# Minibinder substitutions against a Moorena RelE/ParE toxin

The binder covered a largely helical surface of a type II toxin-antitoxin system RelE/ParE family toxin from Moorena. Hydrophobic side chains from the target's helices and a neighbouring strand lay there among charged residues, facing helices 2 and 3 of the 94-residue minibinder.

Target sequence (possibly one domain of the protein): MNNSIEVVFDPRAEEDLDAAAQWYAKQSSEAALGFLKEITTVVERISQYPEAYTVVKSQVRRAPTRRFPFYVYYRFDGDRVTVFAVLHIRRAPDAWQMR

Starting binder: MSAEELVREILRQLEESGNSSVTIEVDPITEESMKGFLEWYQSQGGFSALFLLELIAAFLAAKKKDRRVTVTAEYDPSARRFRPRTYRIEADKQ

A model of the two together, with the target as the first chain:
Amino acid sequence: MNNSIEVVFDPRAEEDLDAAAQWYAKQSSEAALGFLKEITTVVERISQYPEAYTVVKSQVRRAPTRRFPFYVYYRFDGDRVTVFAVLHIRRAPDAWQMR
Amino acid sequence: MSAEELVREILRQLEESGNSSVTIEVDPITEESMKGFLEWYQSQGGFSALFLLELIAAFLAAKKKDRRVTVTAEYDPSARRFRPRTYRIEADKQ
Repeated sequence: MNNSIEVVFDPRAEEDLDAAAQWYAKQSSEAALGFLKEITTVVERISQYPEAYTVVKSQVRRAPTRRFPFYVYYRFDGDRVTVFAVLHIRRAPDAWQMR
Repeated sequence: MSAEELVREILRQLEESGNSSVTIEVDPITEESMKGFLEWYQSQGGFSALFLLELIAAFLAAKKKDRRVTVTAEYDPSARRFRPRTYRIEADKQ
């Protein structure tokens, strides 16, 4: 078939995206668009290479954005990727666990 | 067609038809039109960032393959927003 893994977003990650996108949109539409394009690119790479990114704990991995200061946190169960947090890199290292 | 024009067209068709969902086939959306849509989005509060992310992904895929984009969406008029996780945005295969 294709070599892409299905990626789904947990409601918490949807909320993270909304908050970040709105914050950048207040700065400029160009920043918000750039942020969303960057997340799209990272998610596509996770879909193609779900085991390429750093394991932070157990089955949890994180992928950095290149032009923005965020990590995309996800799990891969062999069949599906679940993105459950999109957090600023300066957040506490365990912030994704406390949600 | 800009992303703002696409959304307005979707809402217009829903209002005219009385249906709760619509399917539209469009040419790929330009990056400039996506900027205009984000400004409209900020002013209206009508769309989630996940919807925008999926729209951007479909745009990028369609642009690379010179294919059209199909948008299927369900709208909740009482909440004045699209229903969460009911919309699909796909680049058509040849």

All structures and outcomes came from computational prediction, and none was measured. Each mutant was built on the baseline, the best design up to that point, and compared with it.

## L53V

The binder's Leu53, in helix 3, lay against the target's Phe9, Ile39 and Thr40. With valine there, the design ranked higher and became the baseline.

Val53 gave up Phe9, kept the other contacts and made a backbone hydrogen bond to Thr40. The binder's Phe47 reached target Ala21 and Gln22, and its Leu50 reached Leu17, so the shorter side chain may have let the helix settle closer.

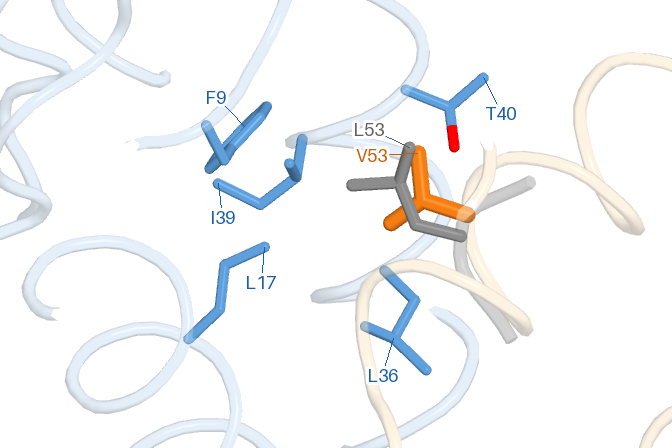
L53V beside Phe9, Ile39 and Thr40, with the old side chain gray, the new one orange and target residues blue. Throughout, dashed lines are the polar contacts of just the one model drawn; the description keeps to bonds found in a majority of the models.

## R8A/L38V

Arg8, in binder helix 1, had no lasting hold on the target, while Leu38 in helix 2 touched target Ala32 and Leu33. The modelled interaction got stronger, and both substitutions were kept.

Ala8 stayed out of the interface, Val38 retained Leu33, and the binder's Gln42 regained a contact with target Ala25. A smaller residue at 38 may have fitted better, though neither change was tried alone.

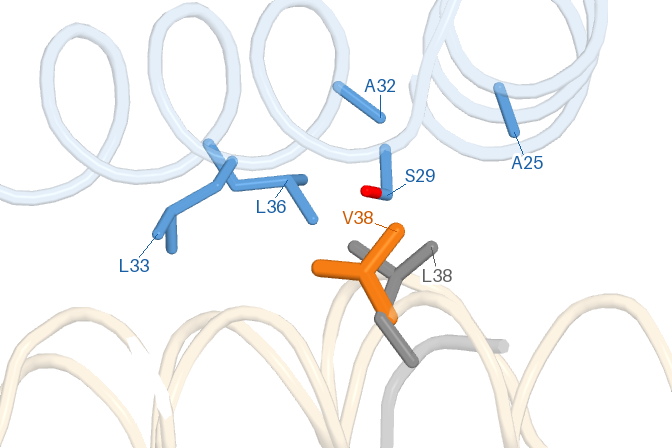
L38V near the target's Ala25, Ala32 and Leu33.

## E31V/Y41F/L50F

The binder's Glu31 formed a salt bridge with target Lys37, Tyr41 had no regular partner, and Leu50 sat against target Phe9, Glu14 and Leu17. This mutant ranked far lower.

Val31 and Phe41 only grazed the target, and Phe50 lost Leu17. The missing charge pair and the bulkier ring at 50 were both plausible causes.

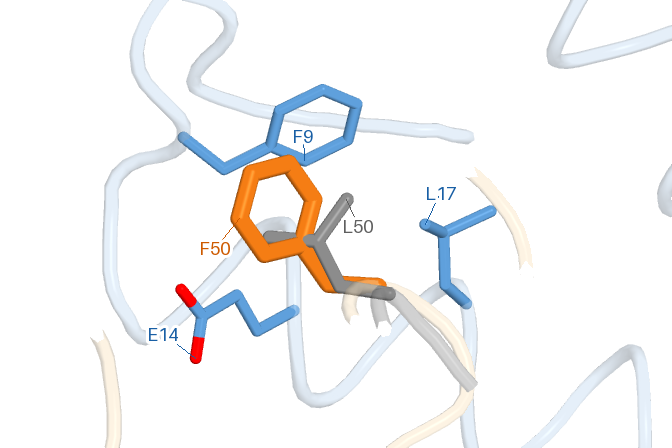
L50F with the target's Phe9, Glu14 and Leu17.

## Q42I/L50A/L52F

In the binder, Gln42 met target Ala25, Leu50 covered the patch around Phe9, and Leu52 rested on Leu36. The design fell far below the baseline.

No reliable binding arrangement was predicted, so there were no new contacts to read. Alanine may have left a gap at 50 while phenylalanine crowded 52.

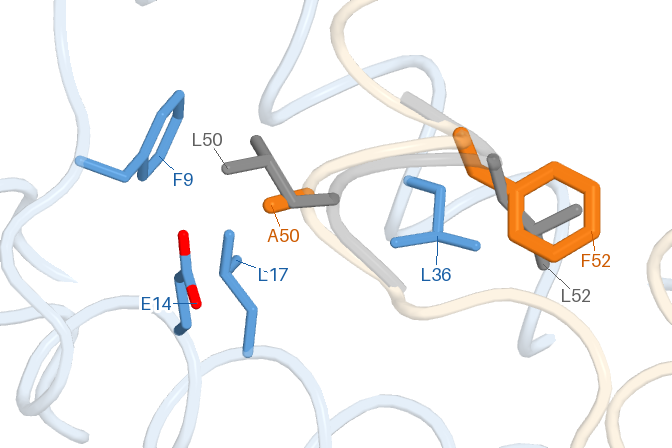
L50A and L52F with the target's Phe9, Glu14, Leu17 and Leu36.

## L52A/V53Y/Y87K

Binder residues Leu52 and Val53 touched target Leu36, Ile39 and Thr40 between them, and Tyr87, in a binder loop, touched target Val43. The ranking dropped steeply.

The binder could not be placed with any certainty. Shrinking one hydrophobic residue and greatly enlarging its neighbour may have spoiled the fit of helix 3.

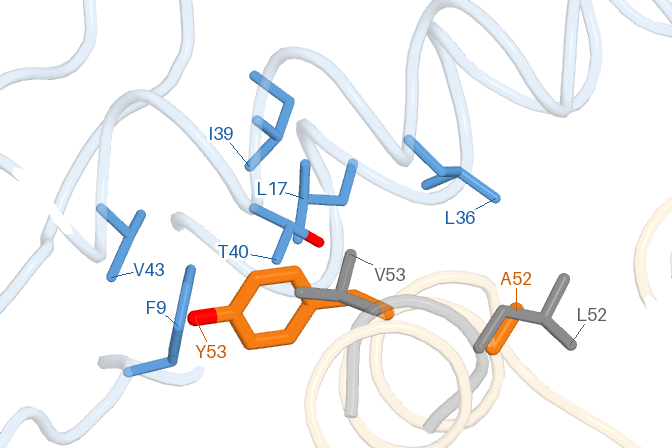
V53Y and L52A near the target's Leu36, Ile39 and Thr40.

## V38N/E39Q/T86K

The binder's Val38 contacted target Leu33, its Glu39 hydrogen-bonded to Ser29, and its Thr86 lay against Glu6. Together, the substitutions ranked much lower.

Again the predicted complex was too uncertain to interpret. Polar asparagine would be a poor partner for a leucine, but the other changes could also have contributed.

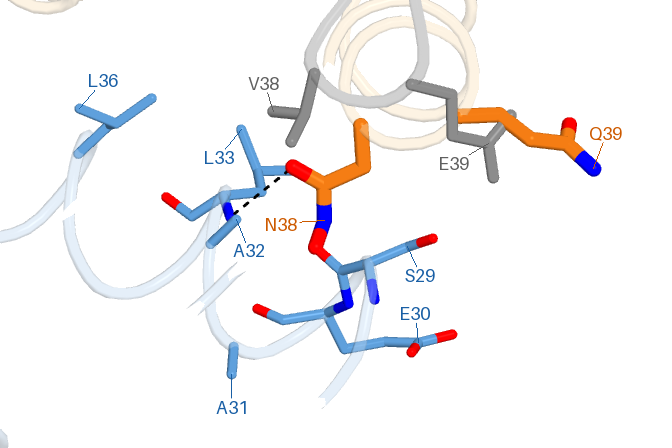
V38N and E39Q near the target's Ser29 and Leu33.

## L52F

This substitution enlarged only the binder's Leu52, which rested on target Leu36. The modelled interaction got weaker.

Phe52 still reached Leu36, but the binder's Ile56 lost target Leu33 and its Thr86 lost Glu6. Some polar contacts appeared, yet the ring seemed to disturb the surrounding packing.

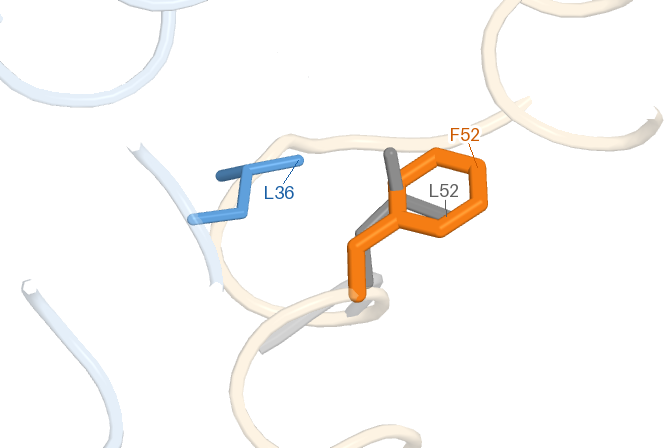
L52F against the target's Leu36.

## E31D/V38A/R88K

The binder's Glu31 paired with target Lys37, Val38 touched Leu33, and Arg88 brushed Glu6. The mutant ranked well below the baseline, a large loss.

The binder sat differently on the target. Asp31 scarcely reached Lys37, Lys88 had no consistent partner, and Ala38 touched Ser29 instead of Leu33. Alanine may have been too small to hold helix 2 in place.

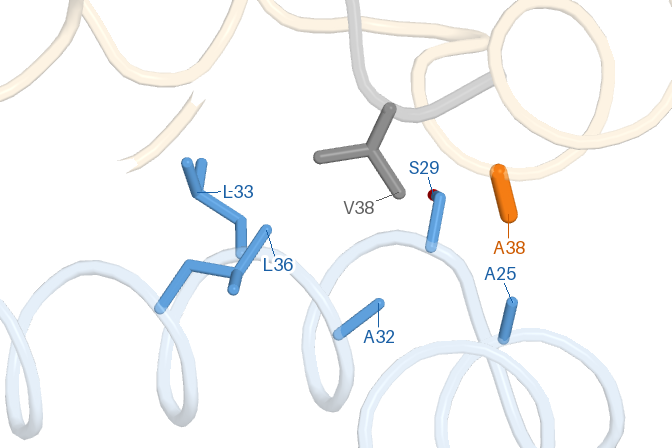
V38A near the target's Ser29 and Leu33.

## E31D/Y41R/Y87K

Before these changes, the binder's Glu31 bridged to target Lys37, Tyr41 was unengaged, and Tyr87 touched target Val43. The mutant ranked higher, and all three substitutions were carried forward.

Asp31 kept the salt bridge, Arg41 made a new one with target Asp18, and Lys87 only skimmed Glu6. The added charge pair was the likeliest source of the gain, though it was not isolated. E31D and Y87K had both appeared in much poorer mutants, which showed how little a combined result says about each part.

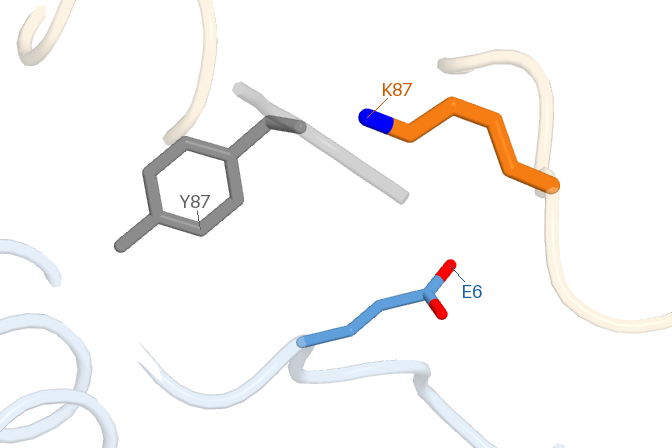
Y87K near the target's Glu6, with the old binder superimposed on the new pose.

## D31K/R83N/A91Q

The binder's Asp31 and Arg83 formed salt bridges with target Lys37 and Glu14 respectively, while Ala91 stayed clear. The modelled interaction became much weaker.

Both bridges disappeared: Lys31 merely brushed target Leu33, and neither Asn83 nor Gln91 engaged. Losing these pairs and putting a positive charge near Lys37 probably explained the drop.

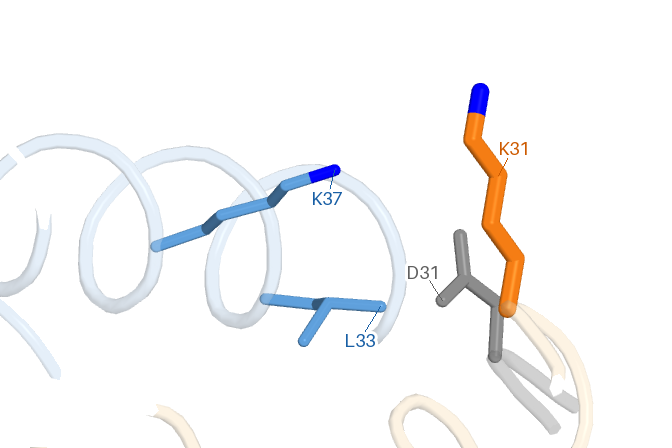
D31K with the target's Leu33 and Lys37.

## E39K/Q44E

In binder helix 2, Glu39 touched and hydrogen-bonded to target Ser29, whereas Gln44 had no stable contact. This pair ranked far lower.

Neither new side chain held on to the target. Lysine cannot accept a hydrogen bond as glutamate does, but that small loss did not fully explain so large a fall.

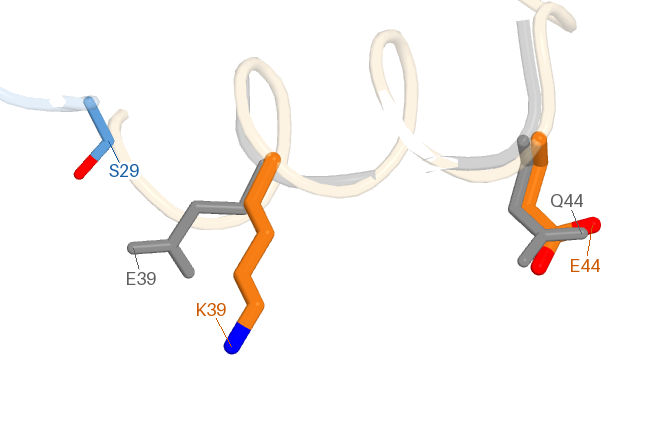
E39K and Q44E, with the target's Ser29.

## E39W/L50E/R88T

The binder's Glu39 bonded to target Ser29, Leu50 covered Phe9, Glu14 and Leu17, and Arg88 lightly touched Glu6. The result was a much weaker modelled interaction.

The binder moved, and Trp39 and Thr88 found no partners. Glu50 touched target Val8 and Phe9 and hydrogen-bonded to the Phe9 backbone, but it lost Leu17 and sat near Glu14, where like charges probably repelled.

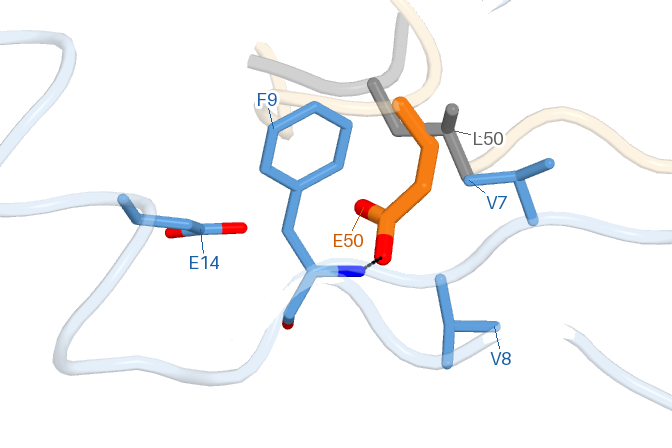
L50E near the target's Val8, Phe9 and Glu14, with the old binder superimposed on the new pose.

## M34L

Met34, in binder helix 2, leaned on target Leu33. Leucine in its place ranked lower.

Leu34 kept that contact, but the binder's Ile56 lost its own with Leu33. Flexible, unbranched methionine may have shared the space more easily.

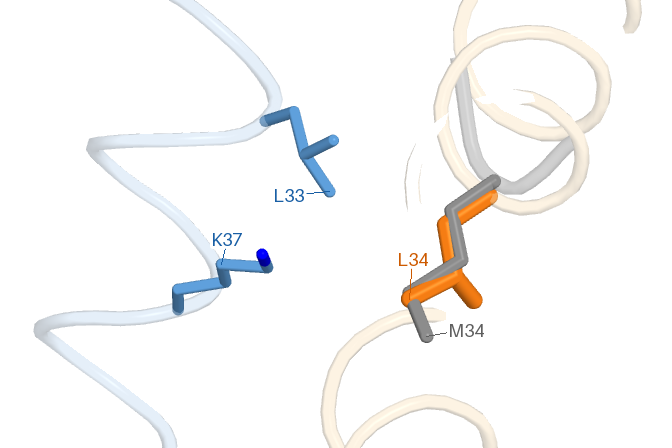
M34L with the target's Leu33 and Lys37.

## I56D

The binder's Ile56 nestled among target Leu33, Leu36, Lys37 and Thr40. With aspartate, the modelled interaction weakened.

Asp56 formed a salt bridge with Lys37 and a hydrogen bond to Thr40, but abandoned both leucines, and the binder's Met34 also lost Leu33. The polar bonds apparently did not repay the lost hydrophobic packing.

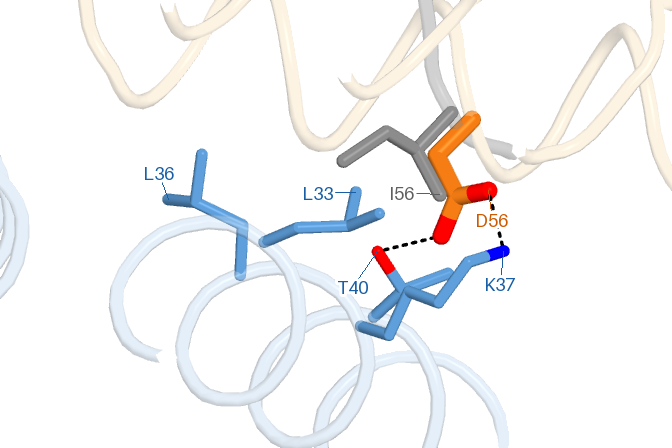
I56D among the target's Leu33, Leu36, Lys37 and Thr40.

## T30G/K35V/L60E

The binder's Thr30 and Leu60 had no persistent contacts, while Lys35 touched target Ser29 and Leu33 and paired with Glu30. The mutant ranked higher and replaced the baseline.

Gly30 stayed clear, Val35 kept only Leu33, and Glu60 bridged to target Lys37. Farther away, the binder's Lys87 made a backbone-to-backbone hydrogen bond with target Phe9, and its Ile89 met Val8 and Asp10. These gains may have outweighed the loss of the Glu30 bridge and of binder Glu39's hydrogen bond to Ser29, but no single substitution could be credited.

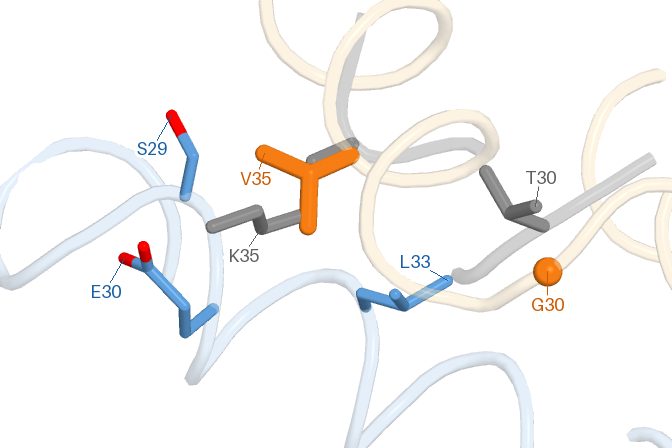
K35V and T30G near the target's Ser29, Glu30 and Leu33.

## M34L/L50R/R81K

In the binder, Met34 touched target Leu33, Leu50 touched Phe9, Glu14 and Leu17, and Arg81 paired with Asp18. The design ranked lower.

Leu34 and Lys81 preserved their contacts, but Arg50 lost Leu17 and binder Lys87 lost its backbone bond to Phe9. M34L had ranked lower alone, so the cost of Arg50 remained unclear.

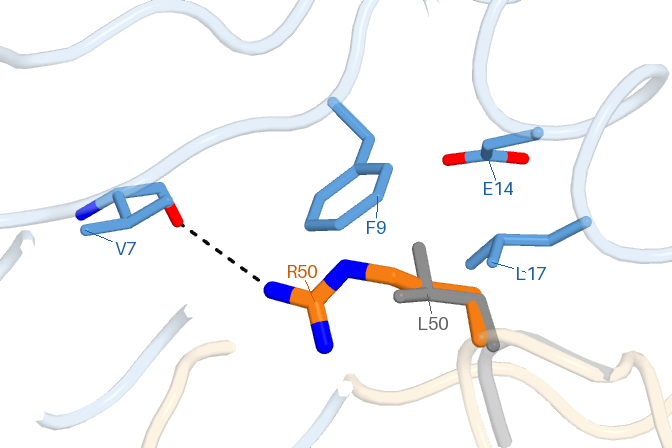
L50R with the target's Phe9, Glu14 and Leu17.

## E9D/M34L/T86R

Of these binder residues, only Met34 consistently touched the target, at Leu33. The modelled interaction got far weaker.

Leu34 kept Leu33, Asp9 stayed away, and Arg86 grazed target Val8. The binder lost the contacts of Val35 with Leu33, Glu60 with Lys37 and Lys87 with Phe9. The drop exceeded that of M34L alone, suggesting that the other substitutions added to it.

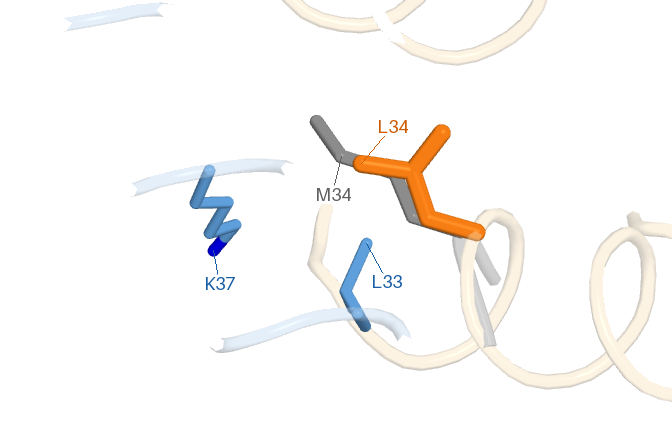
M34L beside the target's Leu33 and Lys37.

## The resulting design

The best design was the T30G/K35V/L60E mutant, which also carried L53V, R8A/L38V and E31D/Y41R/Y87K. It ranked far higher than the starting binder, and its interface was predicted with confidence.

Final binder: MSAEELVAEILRQLEESGNSSVTIEVDPIGDESMVGFVEWRQSQGGFSALFLVELIAAFEAAKKKDRRVTVTAEYDPSARRFRPRTKRIEADKQ

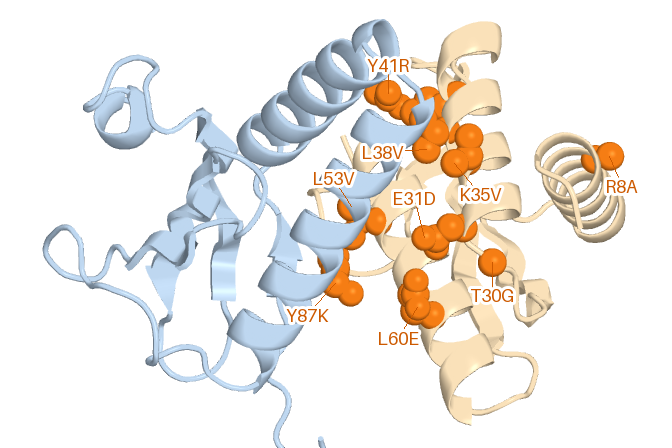
The final complex, with the target pale blue, the binder pale orange and side chains that differ from the start as orange spheres.

## What the predictions favored

The predictions favored moderately sized hydrophobic side chains over the target's Leu33, Leu36, Ile39 and Thr40. Single substitutions supported methionine over leucine at binder position 34, leucine over phenylalanine at 52, valine over leucine at 53, and isoleucine over aspartate at 56. Valines at 35 and 38 and Leu50 completed the packing. Every replacement of Leu50 that could be placed lost target Leu17, although none was tested alone.

Around that core, the higher-ranking designs matched the target's charges, with binder Asp31 and Glu60 facing Lys37, and Arg41 and Arg81 facing Asp18. Binder Glu39 lay against target Ser29, and every mutant replacing it ranked far lower, always alongside other changes. The binder's loop residues 87 and 89 added backbone hydrogen bonds to target Phe9.

The changes to avoid, by these predictions, were aromatic bulk or charge in the hydrophobic core and, less certainly, trimming that core to alanine or placing like charges near the target's Lys37 or Glu14.